# Fitting a nanobody to a DUF1854 protein

A surface that mixes oily and charged side chains poses a chemical problem: a binder has to cover the nonpolar patches without cutting off charged groups from water or a partner. This site, on a DUF1854 domain-containing protein from Candidatus Firestonebacteria, presented such a mixture across its strands, loops and a short stretch of helix. The binder was a 120-residue nanobody.

Target sequence, possibly one domain of the protein: MNILDPKKIKIEKDLKGSLVLNAGDGKKYQRVSFILLFPFTDTENYISAVIKNGAEYNEIGIIEHIKDLPGKIRGFVKEDLKLRYFVPEIRDIRSIATKYWFHEFDVITDRGEKKFYLRNVREGVRFKTDSSIVITDMEKNRYKIPDYRRLSSKARTELDRILL

Starting nanobody: QVQLVESGGGLVQAGGSLRLSCAASGSSISKYLMGWYRQAPGKQREVVATSLSGSFTAYADSVKGRFTISRDNDKNTVDLQMNNLKPEDTADYYCRALELDGIIGGGDYWGQGTQVTVSS

Residues are numbered sequentially along each chain, without an antibody numbering scheme, and every change was made in the binder. All structures and binding effects described here are computed predictions, not experimental results.

## 1. F56P + G106N

Binder F56, in CDR2, lay against target S48, E59, I60, G61 and I62, while G106 in CDR3 had no stable contact. The design scored far below the start and could not be placed reliably on the target. Proline removes a broad side chain and constrains the backbone, but losing glycine's flexibility may also have mattered.

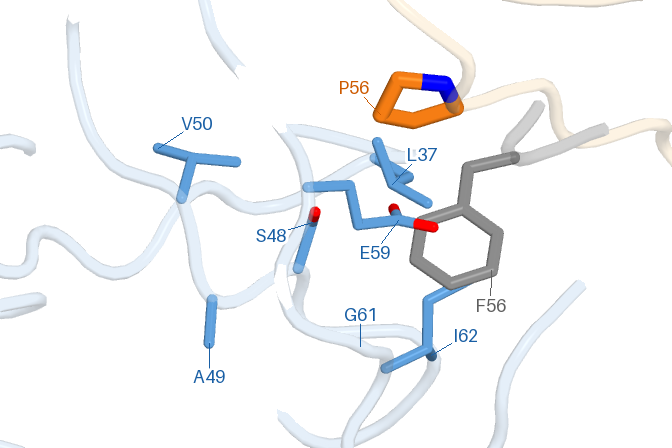
F56P near target S48, E59, G61 and I62, with the old side chain gray, the new one orange and target residues blue. Each close-up shows one of several predicted models, with close polar atoms joined by dashes; the text goes by what most predictions agree on, which may be fewer bonds.

## 2. S53H + D101W

Binder S53 in CDR2 grazed target E59, and D101 in CDR3 formed a salt bridge with target K52. The pair was predicted to weaken binding, and no dependable pose emerged. Tryptophan cannot replace an acid's charge pairing, although crowding by histidine is also a possible cause.

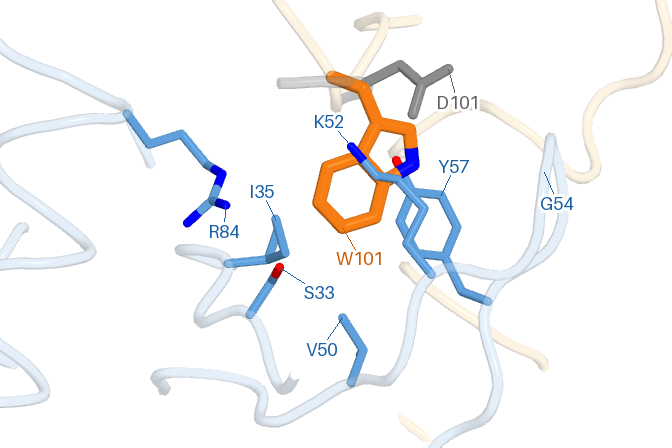
D101W, overlaid on the earlier pose, near target I35, K52, Y57 and R84.

## 3. K31S + I104L

Binder K31 in CDR1 brushed target A55, and I104 in CDR3 only just reached target R142. This design scored above the start and became the best design so far, with both changes carried forward. S31 lightly touched target Y57, and L104 settled against target V134. Leucine branches farther from the backbone than isoleucine, which may have suited that nonpolar contact, but neither change was tested alone.

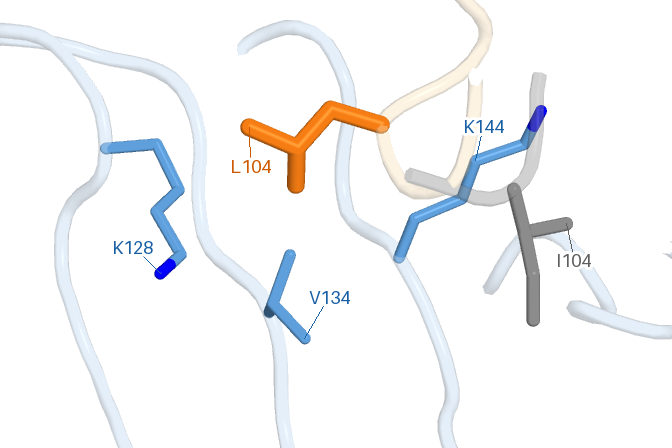
I104L near target K128, V134 and K144, with the old binder overlaid on the new pose.

## 4. R96F + L98W

In CDR3, binder R96 rested on target F40, and L98 on target P39 and F40. The two changes were predicted to be damaging. F96 still met target F40, W98 met target F40 and Y85, and binder Y37, D108 and W110 also gathered around F40. More contact thus brought no predicted benefit, perhaps because the rings shifted the fit around this loop.

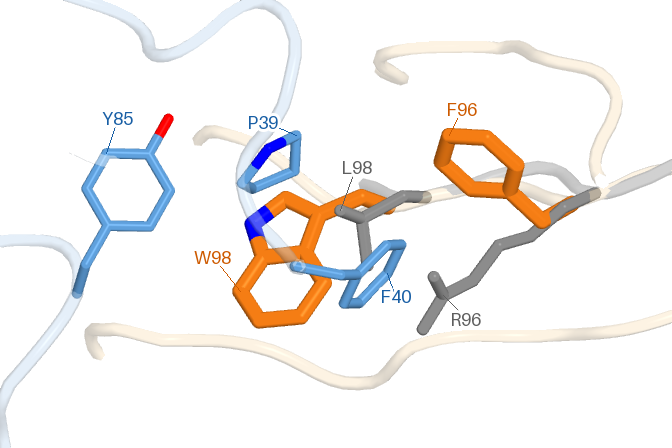
R96F and L98W beside target P39, F40 and Y85.

## 5. L98F

Binder L98, which lay against target P39 and F40, was now changed alone. Phenylalanine was predicted to be tolerated, scoring about level with the best design so far, and leucine was kept. F98 touched the same two residues, suggesting that either hydrophobic side chain could cover this patch.

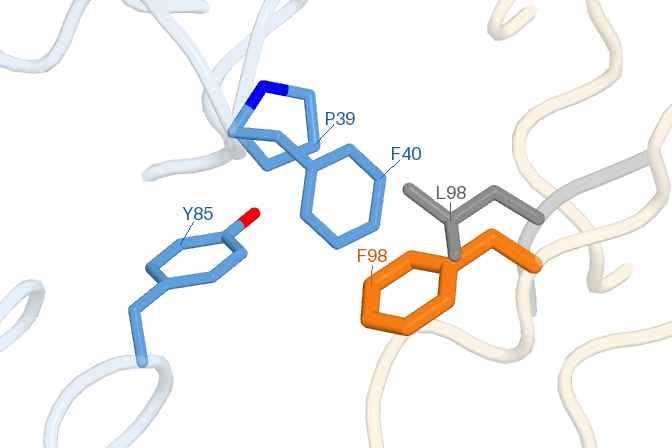
L98F beside target P39, F40 and Y85.

## 6. R96K + L104V

Binder R96 leaned on target F40, and L104 on target V134. With lysine and valine in their places, the design scored below the best design so far. K96 only skimmed target F40, while V104 contacted F40 instead of V134. Lysine lacks arginine's flat guanidinium group and valine is shorter than leucine, so either could have loosened the fit.

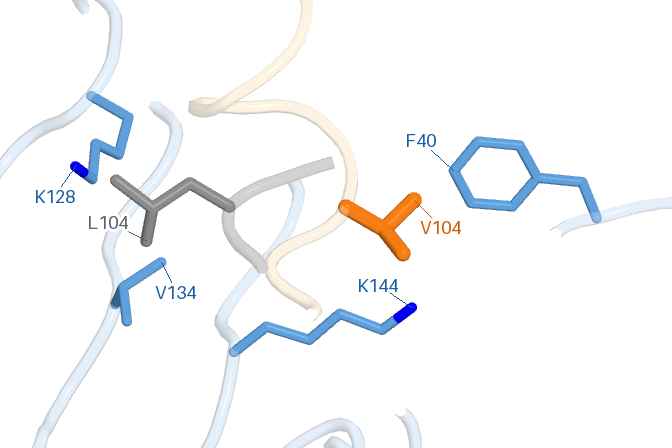
L104V among target F40, K128, V134 and K144.

## 7. A58R + L104T

Binder A58 in CDR2 sat against target L37 and F38, and L104 against target V134. These changes were predicted to weaken binding greatly, leaving no trustworthy pose. Both put polar groups at nonpolar contacts, and arginine probably also needed more room than alanine's site offered.

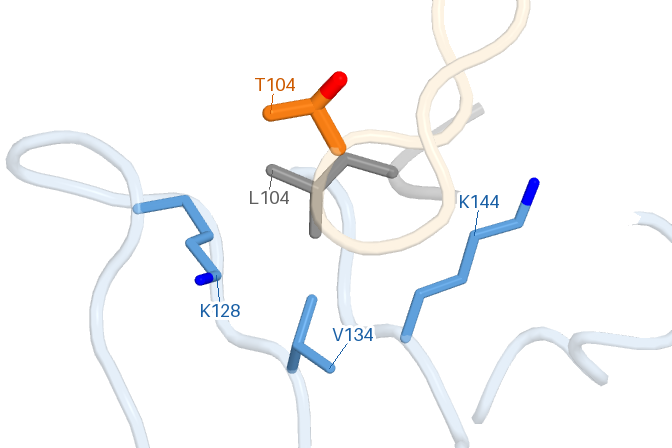
L104T, overlaid on the earlier pose, near target K128, V134 and K144.

## 8. S55R + I103V

Binder S55 in CDR2 hydrogen-bonded to target E59, while I103 in CDR3 loosely touched target L83, R84, V87, R142 and K144. The design scored below the best design so far. Yet R55 made a salt bridge with target E59, and V103 met target Y85 and formed a backbone hydrogen bond to target K144. These contacts did not explain the drop, though an exposed salt bridge often barely repays the cost of displacing water.

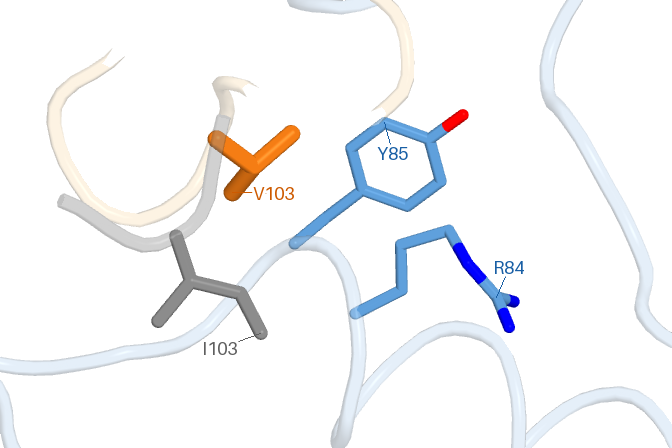
I103V near target R84 and Y85, with the old binder overlaid on the new pose.

## 9. G54N + L104Y

Binder G54 in CDR2 made glancing contact with target E59, and L104 rested on target V134. The pair was predicted to be severely damaging. N54 found no lasting partner, Y104 lay against target R84 and K144 instead, and binder S55 lost its hydrogen bond to target E59. Replacing glycine may have distorted the CDR2 turn, or tyrosine may have been too large for leucine's place.

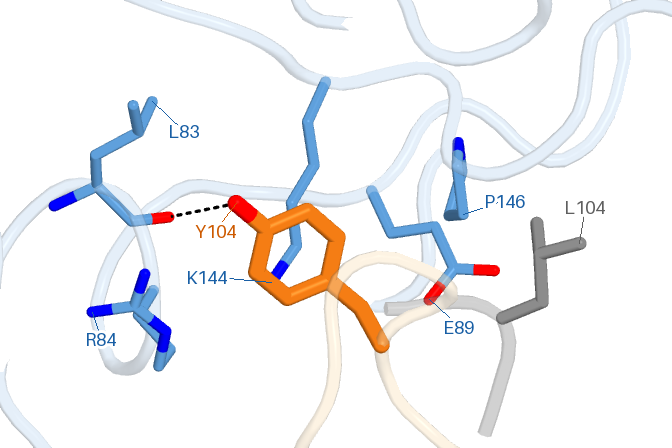
L104Y near target L83, R84 and K144, with the old binder overlaid on the new pose.

## 10. S53I + L100Q

In the best design so far, binder S53 touched and hydrogen-bonded to target E59, while L100 in CDR3 covered target I35 and Y57. The new design scored far lower and had no reliable pose. Isoleucine could not supply serine's hydroxyl, and glutamine offered less nonpolar surface than leucine with no charge in return. Their separate effects were unknown.

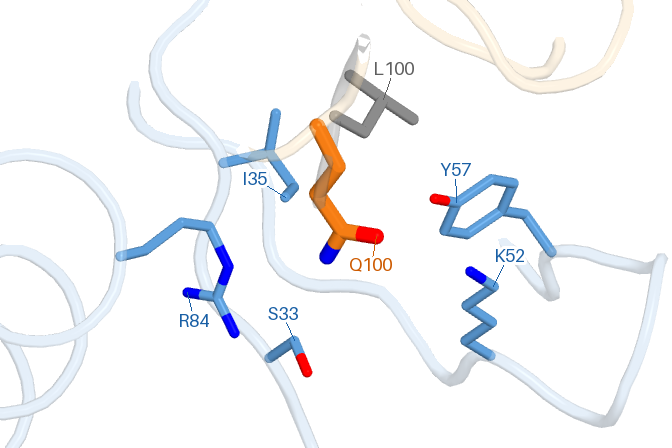
L100Q, overlaid on the earlier pose, near target I35, K52, Y57 and R84.

## 11. S55V

The hydrogen bond from binder S55 to target E59 was the contact at stake here. Valine was predicted to weaken binding. V55 merely brushed target M1 and E59, and the bond was gone. Because this change came alone, it suggested that the small polar side chain was useful beside the acid.

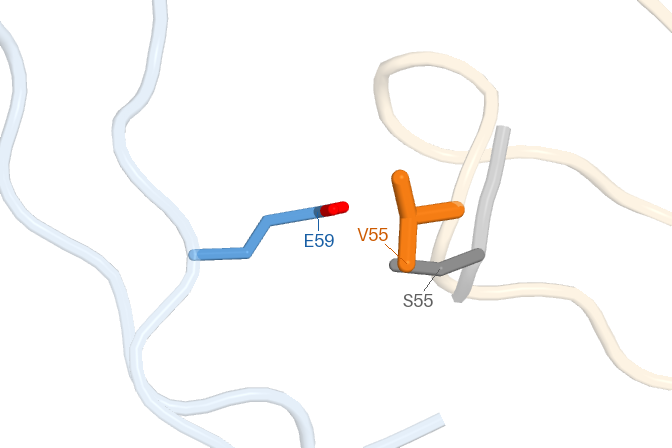
S55V next to target E59.

## 12. L52Y + A58R

Within CDR2, binder L52 contacted target I35 and L37, and A58 contacted target L37 and F38. The design fell far below the best design so far, with no convincing placement. Both changes added bulk around target L37, so crowding was a plausible cause. Arginine at 58 had now appeared in two large losses, though never alone.

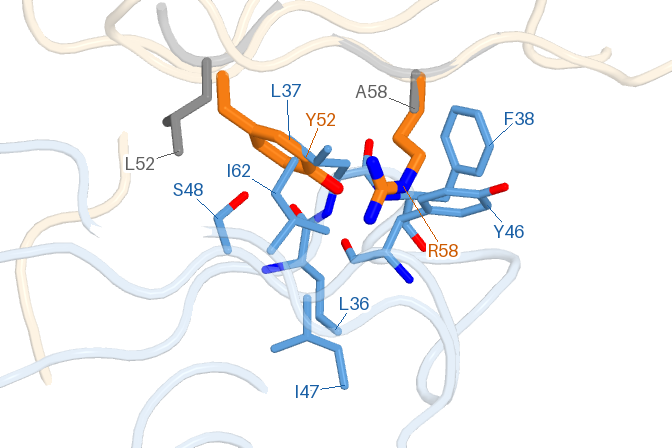
L52Y and A58R, overlaid on the earlier pose, near target L37, F38, Y46 and I62.

## 13. F56Q + I103F

Binder F56 spread over target S48, V50, E59, G61 and I62, while I103 lightly touched the region around target R84 and V87. The changes were predicted to be highly damaging, and the pose became uncertain. Glutamine may have been too polar for the strand surface, or the ring at 103 too bulky.

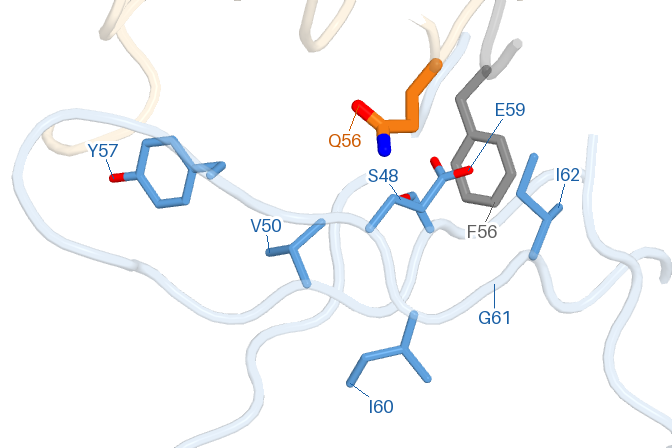
F56Q near target S48, V50, E59, G61 and I62.

## 14. Y59L

Binder Y59, in CDR2, had only a faint contact with target F38. Leucine was predicted to be advantageous, and this became the best design so far. L59 touched target F38 just as lightly, and binder L52 lost its contact with target L37. The contacts offered no explanation for the gain.

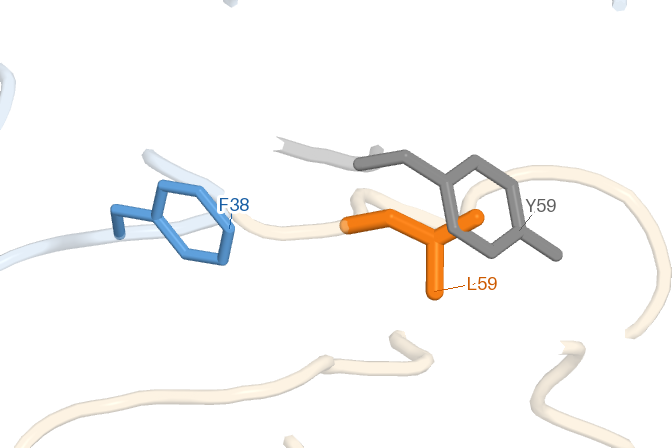
Y59L near target F38.

## 15. S55R

Binder S55 now hydrogen-bonded to target E59 through both its backbone and its side chain. Arginine, introduced alone this time, scored below the best design so far. R55 kept the backbone bond and lay against E59 without forming a salt bridge. Binder L52 regained target L37, but binder S30 lost a hydrogen bond to the backbone of target A55. Serine's short hydroxyl seemed to fit better than a long side chain of complementary charge.

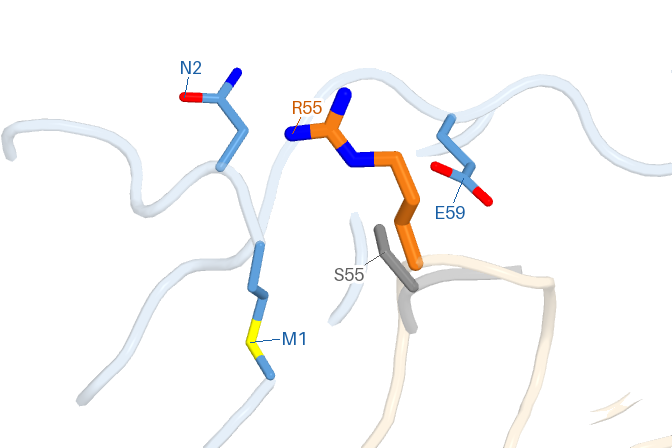
S55R near target M1, N2 and E59.

## 16. F56L + L100E

Binder F56 touched target M1, S48, V50, E59, G61 and I62, and L100 touched target I35 and Y57. Together the changes were predicted to strengthen binding, and both entered the best design so far.

L56 kept a smaller footprint on target E59, G61 and I62, while E100 formed salt bridges with target K52 and R84. Binder D101 also paired with target K128, and binder A58 gained contact with target Y46. An acid between two basic residues is an appealing explanation, and one unavailable to the earlier glutamine, but the credit could not be separated from F56L.

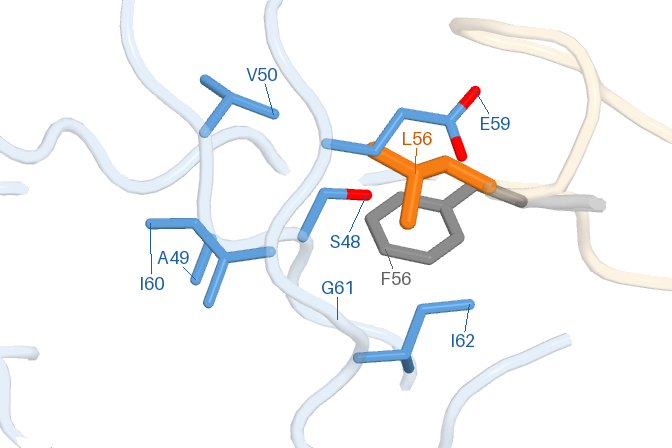
F56L near target V50, E59, G61 and I62.

## 17. S55Y + E100Y

Binder S55 made its two hydrogen bonds to target E59, and E100 bridged target K52 and R84. The two tyrosines were predicted to be damaging. Y55 kept only the backbone bond, and Y100 lay on target I35 and Y57. Binder D101 lost its salt bridge to target K128, L52 left target Y57, and I103 traded target F40 for V134. The added aromatic packing apparently did not make up for the lost polar contacts.

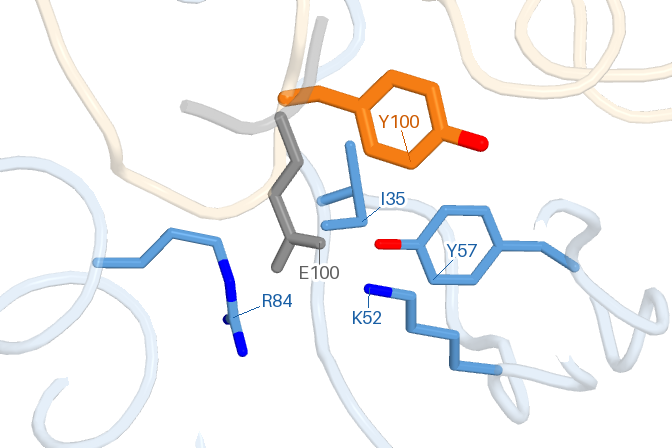
E100Y among target I35, K52, Y57 and R84.

## What this target wants from a binder

The best design overall was design 16, carrying K31S + F56L + Y59L + L100E + I104L. It scored far above the start, with moderate confidence in its modelled interface.

Final nanobody: QVQLVESGGGLVQAGGSLRLSCAASGSSISSYLMGWYRQAPGKQREVVATSLSGSLTALADSVKGRFTISRDNDKNTVDLQMNNLKPEDTADYYCRALEEDGILGGGDYWGQGTQVTVSS

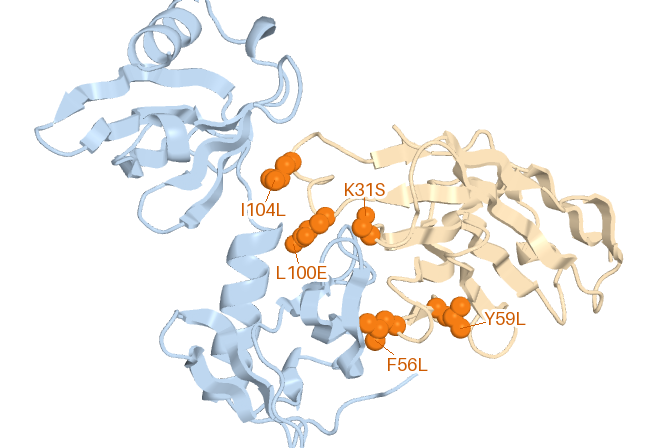
The final complex, with the target pale blue, the binder pale orange and side chains that differ from the start as orange spheres.

The predictions favor compact, mostly nonpolar coverage of the target's L37 to F40 loop. Binder L33, V47, T50, A58, R96 and L98 supplied it, with T50 also bonding to the backbone of target L37. Phenylalanine was tolerated at 98. On the neighboring strands, binder L52 covered target I35 and Y57, and L56 covered target G61 and I62. Leucine at 59 was favored for reasons that remained unclear.

Beside target E59, the predictions favor the small binder residues S53, G54 and S55, all of which hydrogen-bonded to it. The evidence was firmest at 55, where valine and arginine each scored lower alone. In CDR3 they favor acids at 100 and 101, facing target K52, R84 and K128, followed by aliphatic residues, with I103 on target F40 and Y85 and L104 on target V87, V134 and R142.

They argue against enlarging the CDR2 turn, arginine at 58, proline or glutamine at 56, and replacing R96 or L104 with the residues tried. Most of these warnings came from paired changes, so they remain provisional for any single position.